Researcher: An arginine on one strand of the target, ribonuclease P protein component from Candidatus Wolfebacteria, meets the CDR3 loop of a nanobody. Both chains are numbered sequentially, without antibody numbering.

Target: MLQKFFRLPIQEWMKDKKSKTIAIKGNFFIVRKRENGKNFSRFGVLASAKVFRGAVKRNRIKRKIFEAIRVSGLCQIPGKDILISVLPVAAGLPEEKIMESLPIILEKI

Starting nanobody: QVQLQESGGGLVQAGGSLRLSCAASGNLFNVLATGWYRQAPGKEREFVAGIFDNGDTVYADSVKGRFTISRDNAKNTVYLQMNSLKPEDTAVYYCAVIKDDADGPDFWSEYWGQGTQVTVSS

This is the structural model for those sequences.
């Protein structure tokens, strides 16, 4: 699991209306990035109840995404706050299909 | 604002075909995907097929090989060609557009049509 130190507090992101945000589009994800001024990057994951109605599946998808980020070493890249939102087109698809697309969008960070 | 109008539904015999259309108008910048969903009586709405901004497509397993999603950008219209229809395909079919929305709580927003009824008789 990605350690809490590398997790982006979503409320902190939501309150900041002034930072420049860059959007990176994928098939099942939209990724937003901002500069954070730190020697490392932080990651947040949004998996809305609108996309995954069951909390168990929602939490499992989040855990898988955080684990992929941990293994990738992306938190060692300095200076970025990264927010990953799962799109509604992912609903009803096998988790494996959703997860296959994640490395593609992570490379663009 | 995005407005969506579905058409092409109706009554068809099992084994038959229908083509649904989803005509989109309004603010079509920053569209991420257009999807087809369906809802049978007493069941939850389920994903059927989607087409992404880059042209990639995705299908639910229950319709793969029978349904084809396509897009005509000149008409801002997405189509669902439904072949080899079965009674279990009976549902109201909805199209939805997903847009990038930097200010929304989920960072995307959805726009839905009113639906078109598809009824497949045995």
């Amino acid at each position: 699991m990605l350690q809490k130190f590398f997790r982006l507090p979503i409320q902190e992101w939501m309150k900041d209306k002034k930072s420049k945000t860059i959007a990176i589009k994928g098939n099942f994800f939209i990724v937003r990035k901002r500069e954070n001024g730190k020697n490392f990057s932080r990651f947040g994951v949004l998996a809305s109840a609108k996309v995954f109605r069951g909390a168990v599946k929602r939490n499992r998808i989040k855990r898988k995404i955080f684990e992929a980020i941990r293994v990738s070493g992306l938190c060692q890249i300095p200076g970025k706050d990264i927010l990953i939102s799962v799109l509604p087109v992912a609903a009803g698809l096998p988790e494996e299909k959703i997860m296959e697309s994640l490395p593609i969008i992570l490379e663009k960070i | 604002q995005v407005q969506l109008q579905e058409s092409g539904g109706g009554l068809v015999q099992a084994g038959g075909s229908l083509r649904l259309s989803c005509a989109a108008s309004g603010n079509l910048f920053n569209v991420l995907a257009t999807g087809w969903y369906r809802q049978a009586p007493g069941k939850e709405r389920e994903f059927v097929a989607g087409i992404f901004d880059n042209g990639d497509t995705v299908y639910a397993d229950s319709v793969k090989g029978r349904f084809t999603i396509s897009r005509d950008n000149a008409k801002n219209t997405v189509y669902l060609q439904m072949n080899s229809l079965k009674p279990e395909d009976t549902a109201v079919y909805y199209c939805a557009v997903i847009k990038d929305d930097a200010d929304g709580p989920d960072f995307w927003s959805e726009y839905w049509g009113q639906g078109t009824q598809v009824t497949v008789s045995s």

How do they fit together?

Modeller: All structures and binding effects here are computed, not measured in a laboratory. The arginine, target R32, forms a salt bridge with binder D100. Binder F107 and W108 lie against largely hydrophobic patches, while CDR2 meets the target loop carrying N27 and F28.

Researcher: Summarise the binding consequence of W108V in CDR3.

Modeller: Greatly reduced binding is predicted. The tryptophan rests against target K50, V51, L87 and P88 and hydrogen-bonds to S85 and the V86 backbone. With valine, no reliable bound arrangement emerges, probably because its small, nonpolar side chain cannot replace the indole.

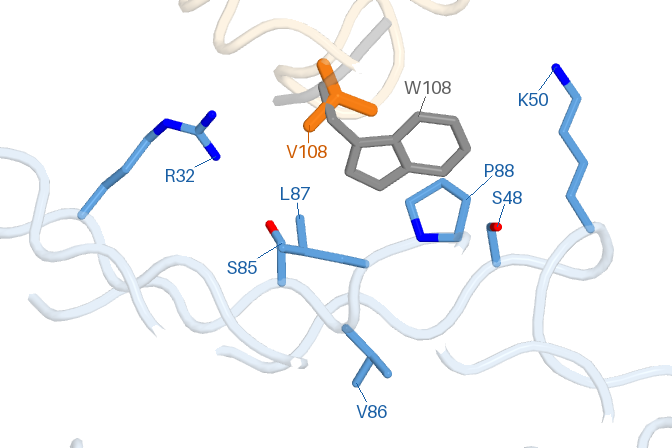
W108V beside target K50, S85, L87 and P88, with the old side chain gray, the new one orange and target residues blue. In every panel, a dashed line is a polar contact in that particular model; the text follows the consensus of the predictions, so the two can differ.

Researcher: Which way does affinity shift with N30G in CDR1 plus I98V and F107P in CDR3?

Modeller: Downward, in the prediction. Binder position 30 loses a faint contact with target K25, and 98 still meets P88. Proline at 107 keeps target L46 and gains I30 and S85, but gives up W13, M14 and L83. Neighbouring binder D106 loses its backbone hydrogen bond to S85. Proline may distort the loop, though it is not tested alone.

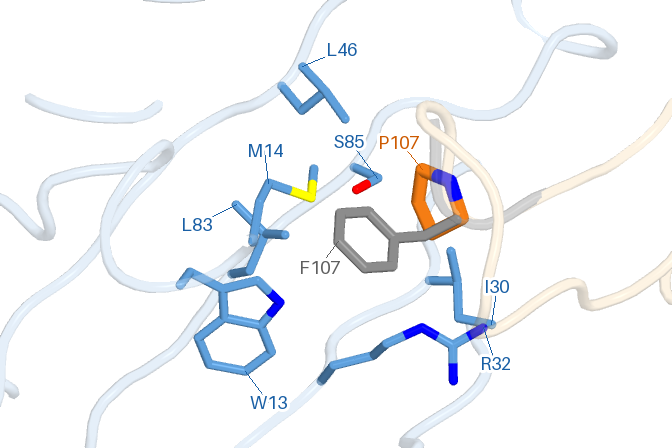
F107P among target W13, M14, I30, L46 and L83.

Researcher: What affinity change is expected for D101E in CDR3?

Modeller: A predicted decrease. Aspartate only grazes target R32, whereas glutamate makes a backbone hydrogen bond with it. That added contact does not explain the decline.

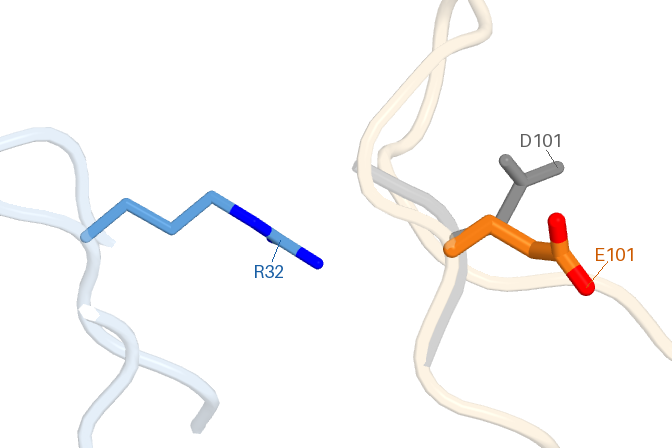
D101E near target R32.

Researcher: Is D101H worth pursuing for binding?

Modeller: Not for binding, which is predicted to be about unchanged. Histidine brushes target R32 just as aspartate does, suggesting that a negative charge here contributes little.

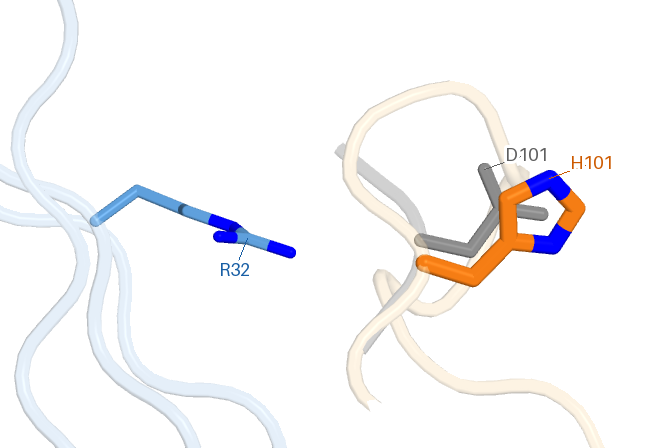
D101H alongside target R32.

Researcher: Summarise the effect of A33V in CDR1.

Modeller: Enhanced binding is predicted. Alanine hardly reaches target V89, while valine packs against it. Binder framework residue F47 also gains contact with V89, although binder V58 leaves target K97. The extra methyl groups plausibly fill a small hydrophobic gap. A33V is carried forward in the best design so far.

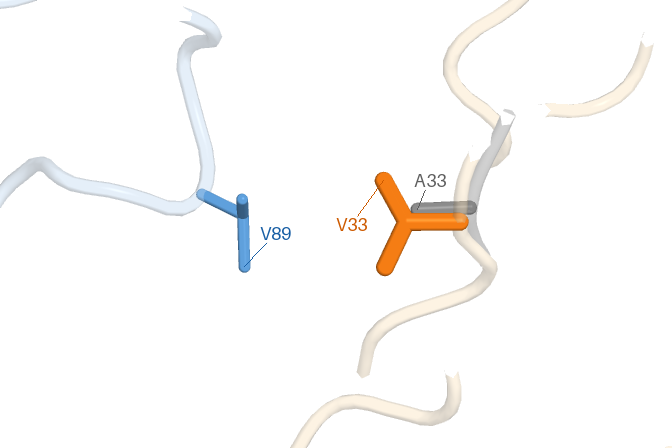
A33V facing target V89.

Researcher: On that design, which way does D101Q move affinity?

Modeller: Neither way; it is likely unchanged. Glutamine, like aspartate, only skims target R32. Binder F107 loses contact with target W13 at no evident cost.

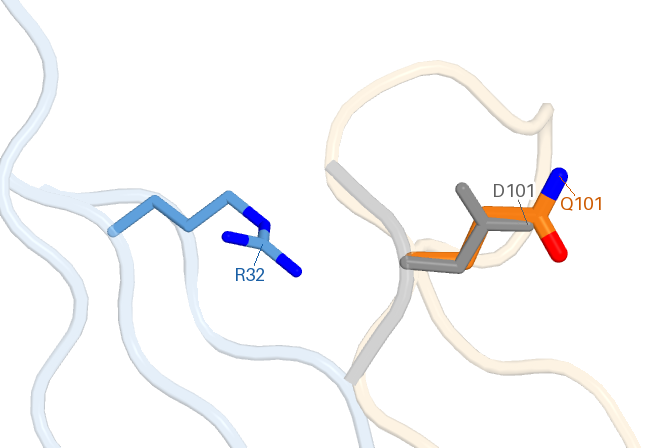
D101Q next to target R32.

Researcher: What change is expected from L32F in CDR1 with A102L and D106Y in CDR3?

Modeller: A large predicted decrease. Binder F32 trades target I30 for G26 and N27, and L102 settles against target R32. Tyrosine at 106 loses aspartate's salt bridge to K50 and backbone hydrogen bond to S85, while binder W108 leaves K50 and V51. Three bulkier side chains may disturb the fit, but their effects cannot be separated.

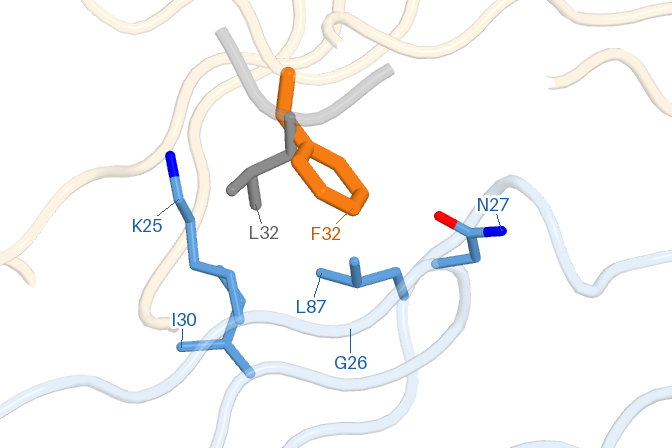
L32F among target K25, G26, N27, I30 and L87.

Researcher: Is F107L worth pursuing?

Modeller: Yes, it is predicted to bind better. Leucine gives up target W13 and M14, keeps R32, L46 and L83, and adds S85. The backbone hydrogen bond to R32 persists. Binder W108 regains a hydrogen bond to S85, though D106 loses its salt bridge to target K50. A smaller hydrophobe may seat the loop better against the strands. F107L joins A33V in the best design so far.

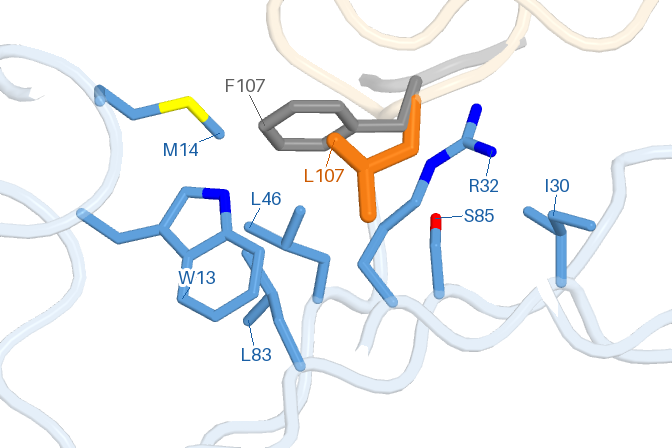
F107L with target W13, M14, R32, L46, L83 and S85.

Researcher: Summarise the consequence of F52L in CDR2 with D100S and G104L in CDR3.

Modeller: Sharply reduced binding is predicted, with no dependable placement of the nanobody. Before the replacements, binder F52 covers target N27, F28 and V89, D100 pairs with target R32, and G104 lightly touches M14. Losing a ring and a salt bridge together could be responsible, as could leucine's bulk at 104.

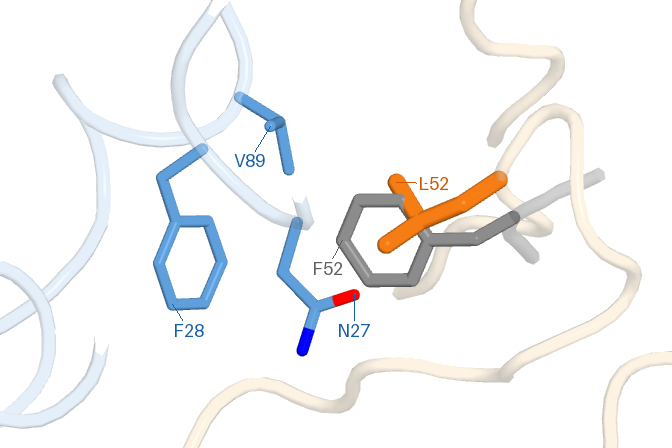
F52L beside target N27, F28 and V89.

Researcher: Predict the direction for V33L, D56R in CDR2, and L107M.

Modeller: Steeply downward, as modelled. Binder L33 packs against target V89, which valine now only grazes. Methionine at 107 exchanges target L46 for M14. Arginine at 56 loses aspartate's hydrogen bond to N27 and brings positive charge toward a lysine-rich target. That is a plausible liability, but no replacement is isolated.

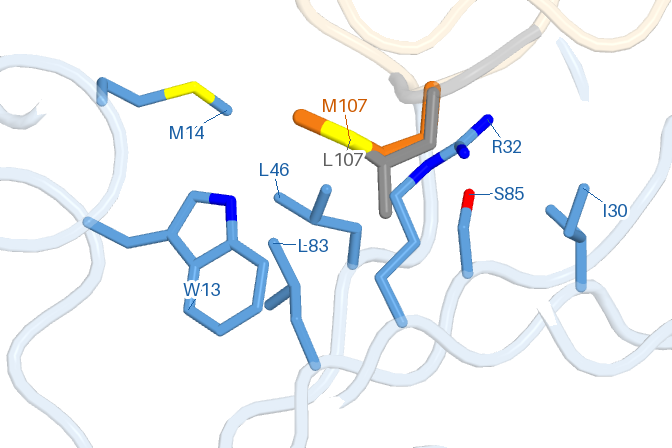
L107M among target M14, R32, L46, L83 and S85.

Researcher: What is the expected change for L32F, D100E and L107F?

Modeller: A large drop in predicted affinity. Binder F32 keeps target K25 and L87 and adds I30. Glutamate at 100 preserves the R32 salt bridge but loses I30. Phenylalanine at 107 recovers target W13 and M14, yet binder W108 loses both hydrogen bonds. This agrees with the earlier preference for leucine at 107, though the other replacements may contribute.

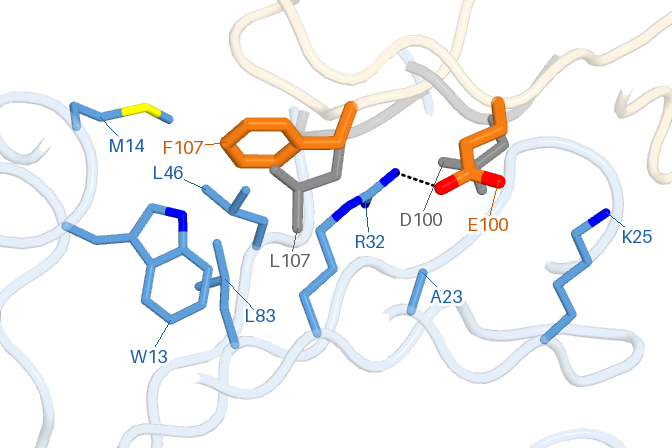
L107F and D100E with target W13, M14, K25, R32, L46 and L83.

Researcher: Is V33D worth pursuing?

Modeller: No, it is predicted to bind far worse. Both side chains touch target V89 only lightly, but with aspartate, binder D53 loses its salt bridge to target K25. A charge in these hydrophobic surroundings is probably costly and may shift neighbouring loops.

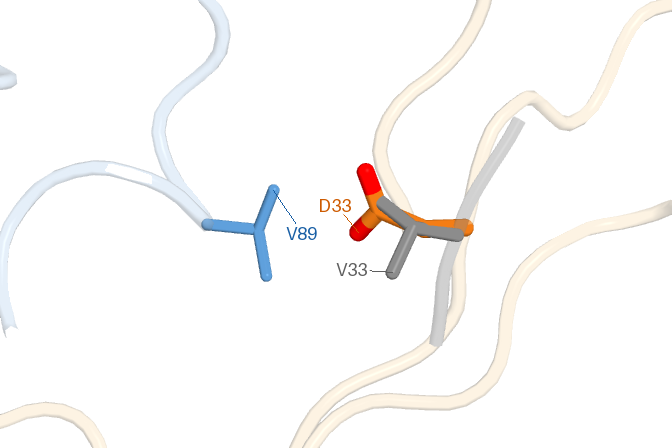
V33D facing target V89.

Researcher: Summarise the effect of Y59D in CDR2.

Modeller: Essentially unaltered binding is predicted. Either residue makes only glancing contact with target L93, so this position appears peripheral. Binder D106 regains its salt bridge to target K50 without a clear benefit.

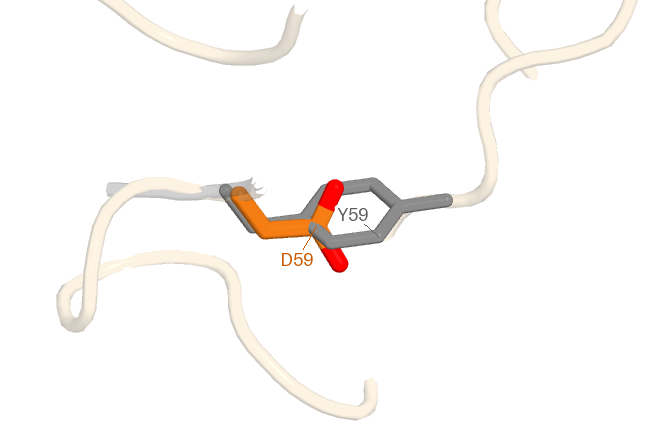
Y59D, with no target residue close enough to be drawn.

Researcher: Which way does P105Y in CDR3 shift affinity?

Modeller: Downward; affinity likely drops. Proline skims target M14 and L46, while tyrosine packs against M14 alone. The contacts offer no clear reason, though the ring may fit this edge awkwardly.

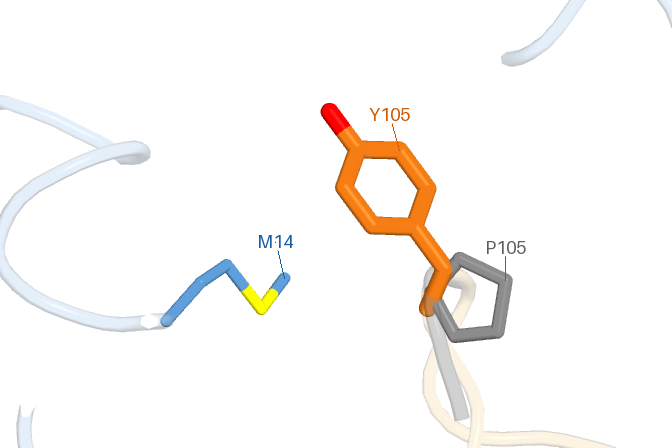
P105Y next to target M14.

Researcher: What change is expected for F52Y, A102V and P105V?

Modeller: A large computed decrease in affinity. Tyrosine at 52 keeps target N27 but loses F28 and V89, and binder V58 comes off target L93. Valine at 102 loses alanine's faint contact with R32, and valine at 105 only brushes M14. The added hydroxyl at 52 may suit its hydrophobic patch poorly, but it is not tested separately.

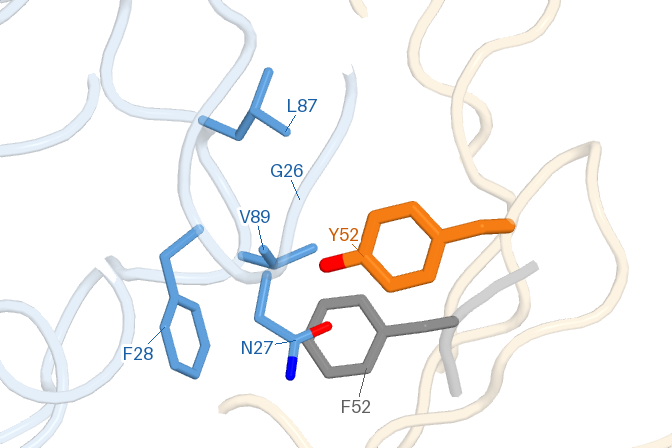
F52Y near target N27, F28, L87 and V89.

Researcher: Is F29G in CDR1, with I98V and G104S, worth pursuing?

Modeller: Yes, better binding is predicted. Binder position 29 has no lasting target contact before or after, 98 stays against P88, and serine at 104 loses a faint touch on M14. The gains lie elsewhere: binder N54 hydrogen-bonds to target N27, D106 pairs with K50, and E110 meets P88. The loops may settle more favourably, though no single replacement can be credited. All three enter the best design so far.

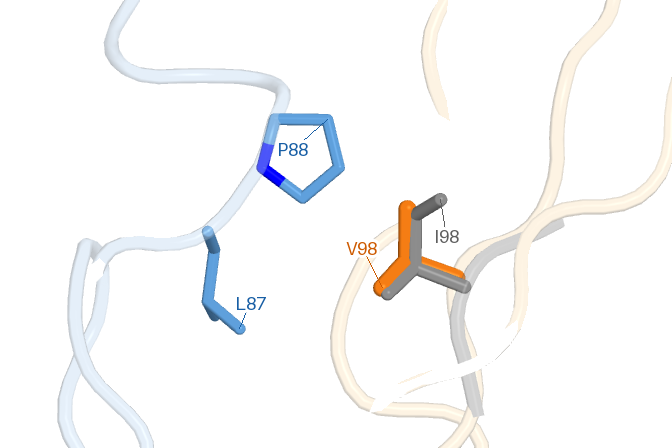
I98V beside target L87 and P88.

Researcher: Summarise the consequence of P105R on that design.

Modeller: Predicted binding stays about the same. Arginine makes the same light contacts with target M14 and L46 as proline. Proline's rigidity therefore seems dispensable, and a flexible side chain may simply point into solvent.

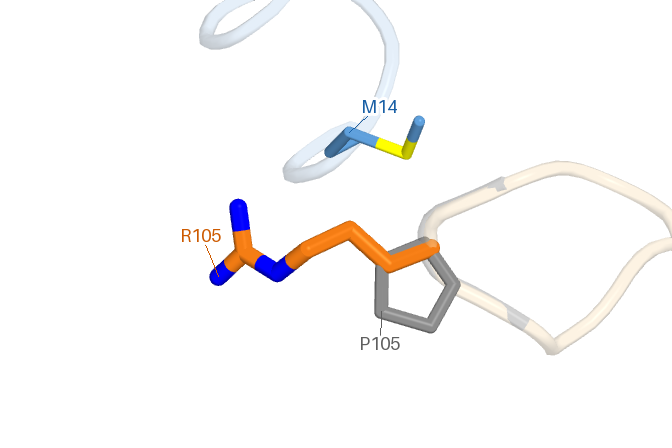
P105R near target M14.

Researcher: Predict the direction for V33D, P105E and L107G.

Modeller: Far downward, in the prediction. Binder positions 33 and 105 keep their faint contacts. Glycine at 107 retains the backbone hydrogen bond to target R32 but loses all packing against R32, L46, L83 and S85. Binder D53 again loses its salt bridge to target K25. V33D is very unfavourable alone, so the cost of emptying position 107 is uncertain.

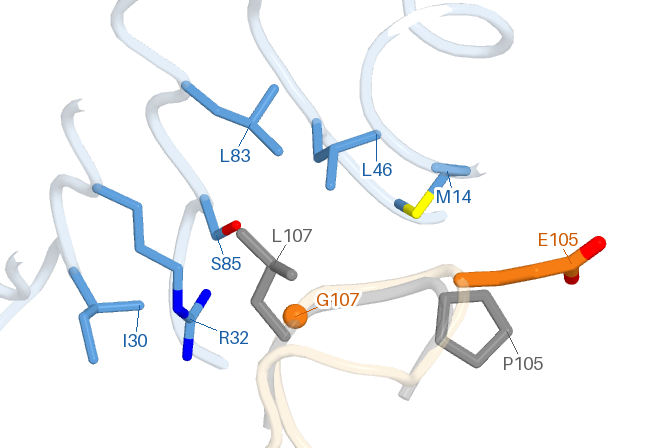
L107G and P105E with target M14, R32, L46, L83 and S85.

Researcher: What affinity change is expected for F52E?

Modeller: A large predicted decrease. Glutamate keeps target N27 but loses F28 and V89, and binder N54 loses its hydrogen bond to N27. As with tyrosine, a polar group seems a poor match for this hydrophobic patch.

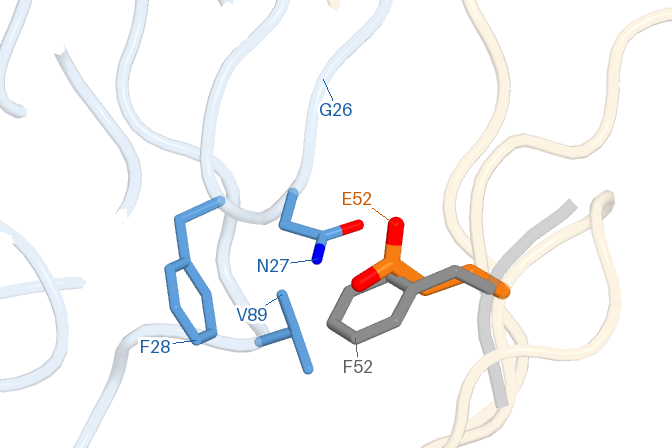
F52E alongside target N27, F28 and V89.

Researcher: Which design comes out best overall?

Modeller: The one carrying F29G, A33V, I98V, G104S and F107L. It is predicted to bind far better than the starting nanobody, with a confidently modelled interface.

Final nanobody: QVQLQESGGGLVQAGGSLRLSCAASGNLGNVLVTGWYRQAPGKEREFVAGIFDNGDTVYADSVKGRFTISRDNAKNTVYLQMNSLKPEDTAVYYCAVVKDDADSPDLWSEYWGQGTQVTVSS

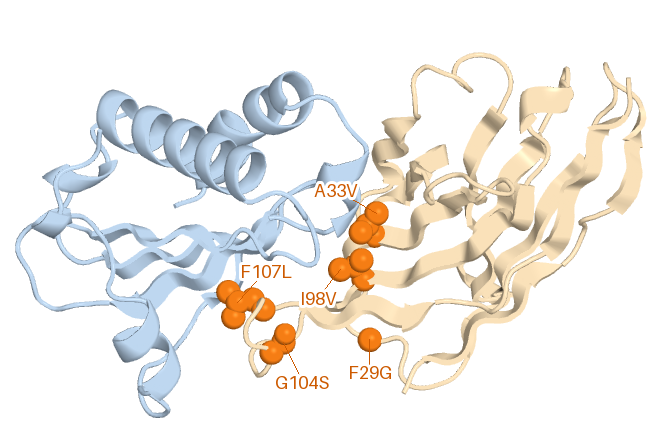
The final complex, with the target pale blue, the binder pale orange and side chains differing from the start as orange spheres.

Researcher: What does this target want from a binder?

Modeller: The predictions favour closely fitted hydrophobic side chains: tryptophan at binder 108 against target K50, V51, L87 and P88, leucine at 107 against L46 and L83, phenylalanine at 52 against F28 and V89, and valine at 33 near V89. Binder L32, F47 and V58 extend that surface.

Around it, the favoured design pairs binder D53, D100 and D106 with target K25, R32 and K50, while binder N54 and D56 hydrogen-bond to target N27. None of those five binder residues is replaced alone, so their individual worth is less certain.

Binder positions 59, 101 and 105 tolerate some replacements, though D101E and P105Y are predicted to weaken binding. Above all, the predictions argue against shrinking W108 to valine or placing a negative charge at binder 33 or 52.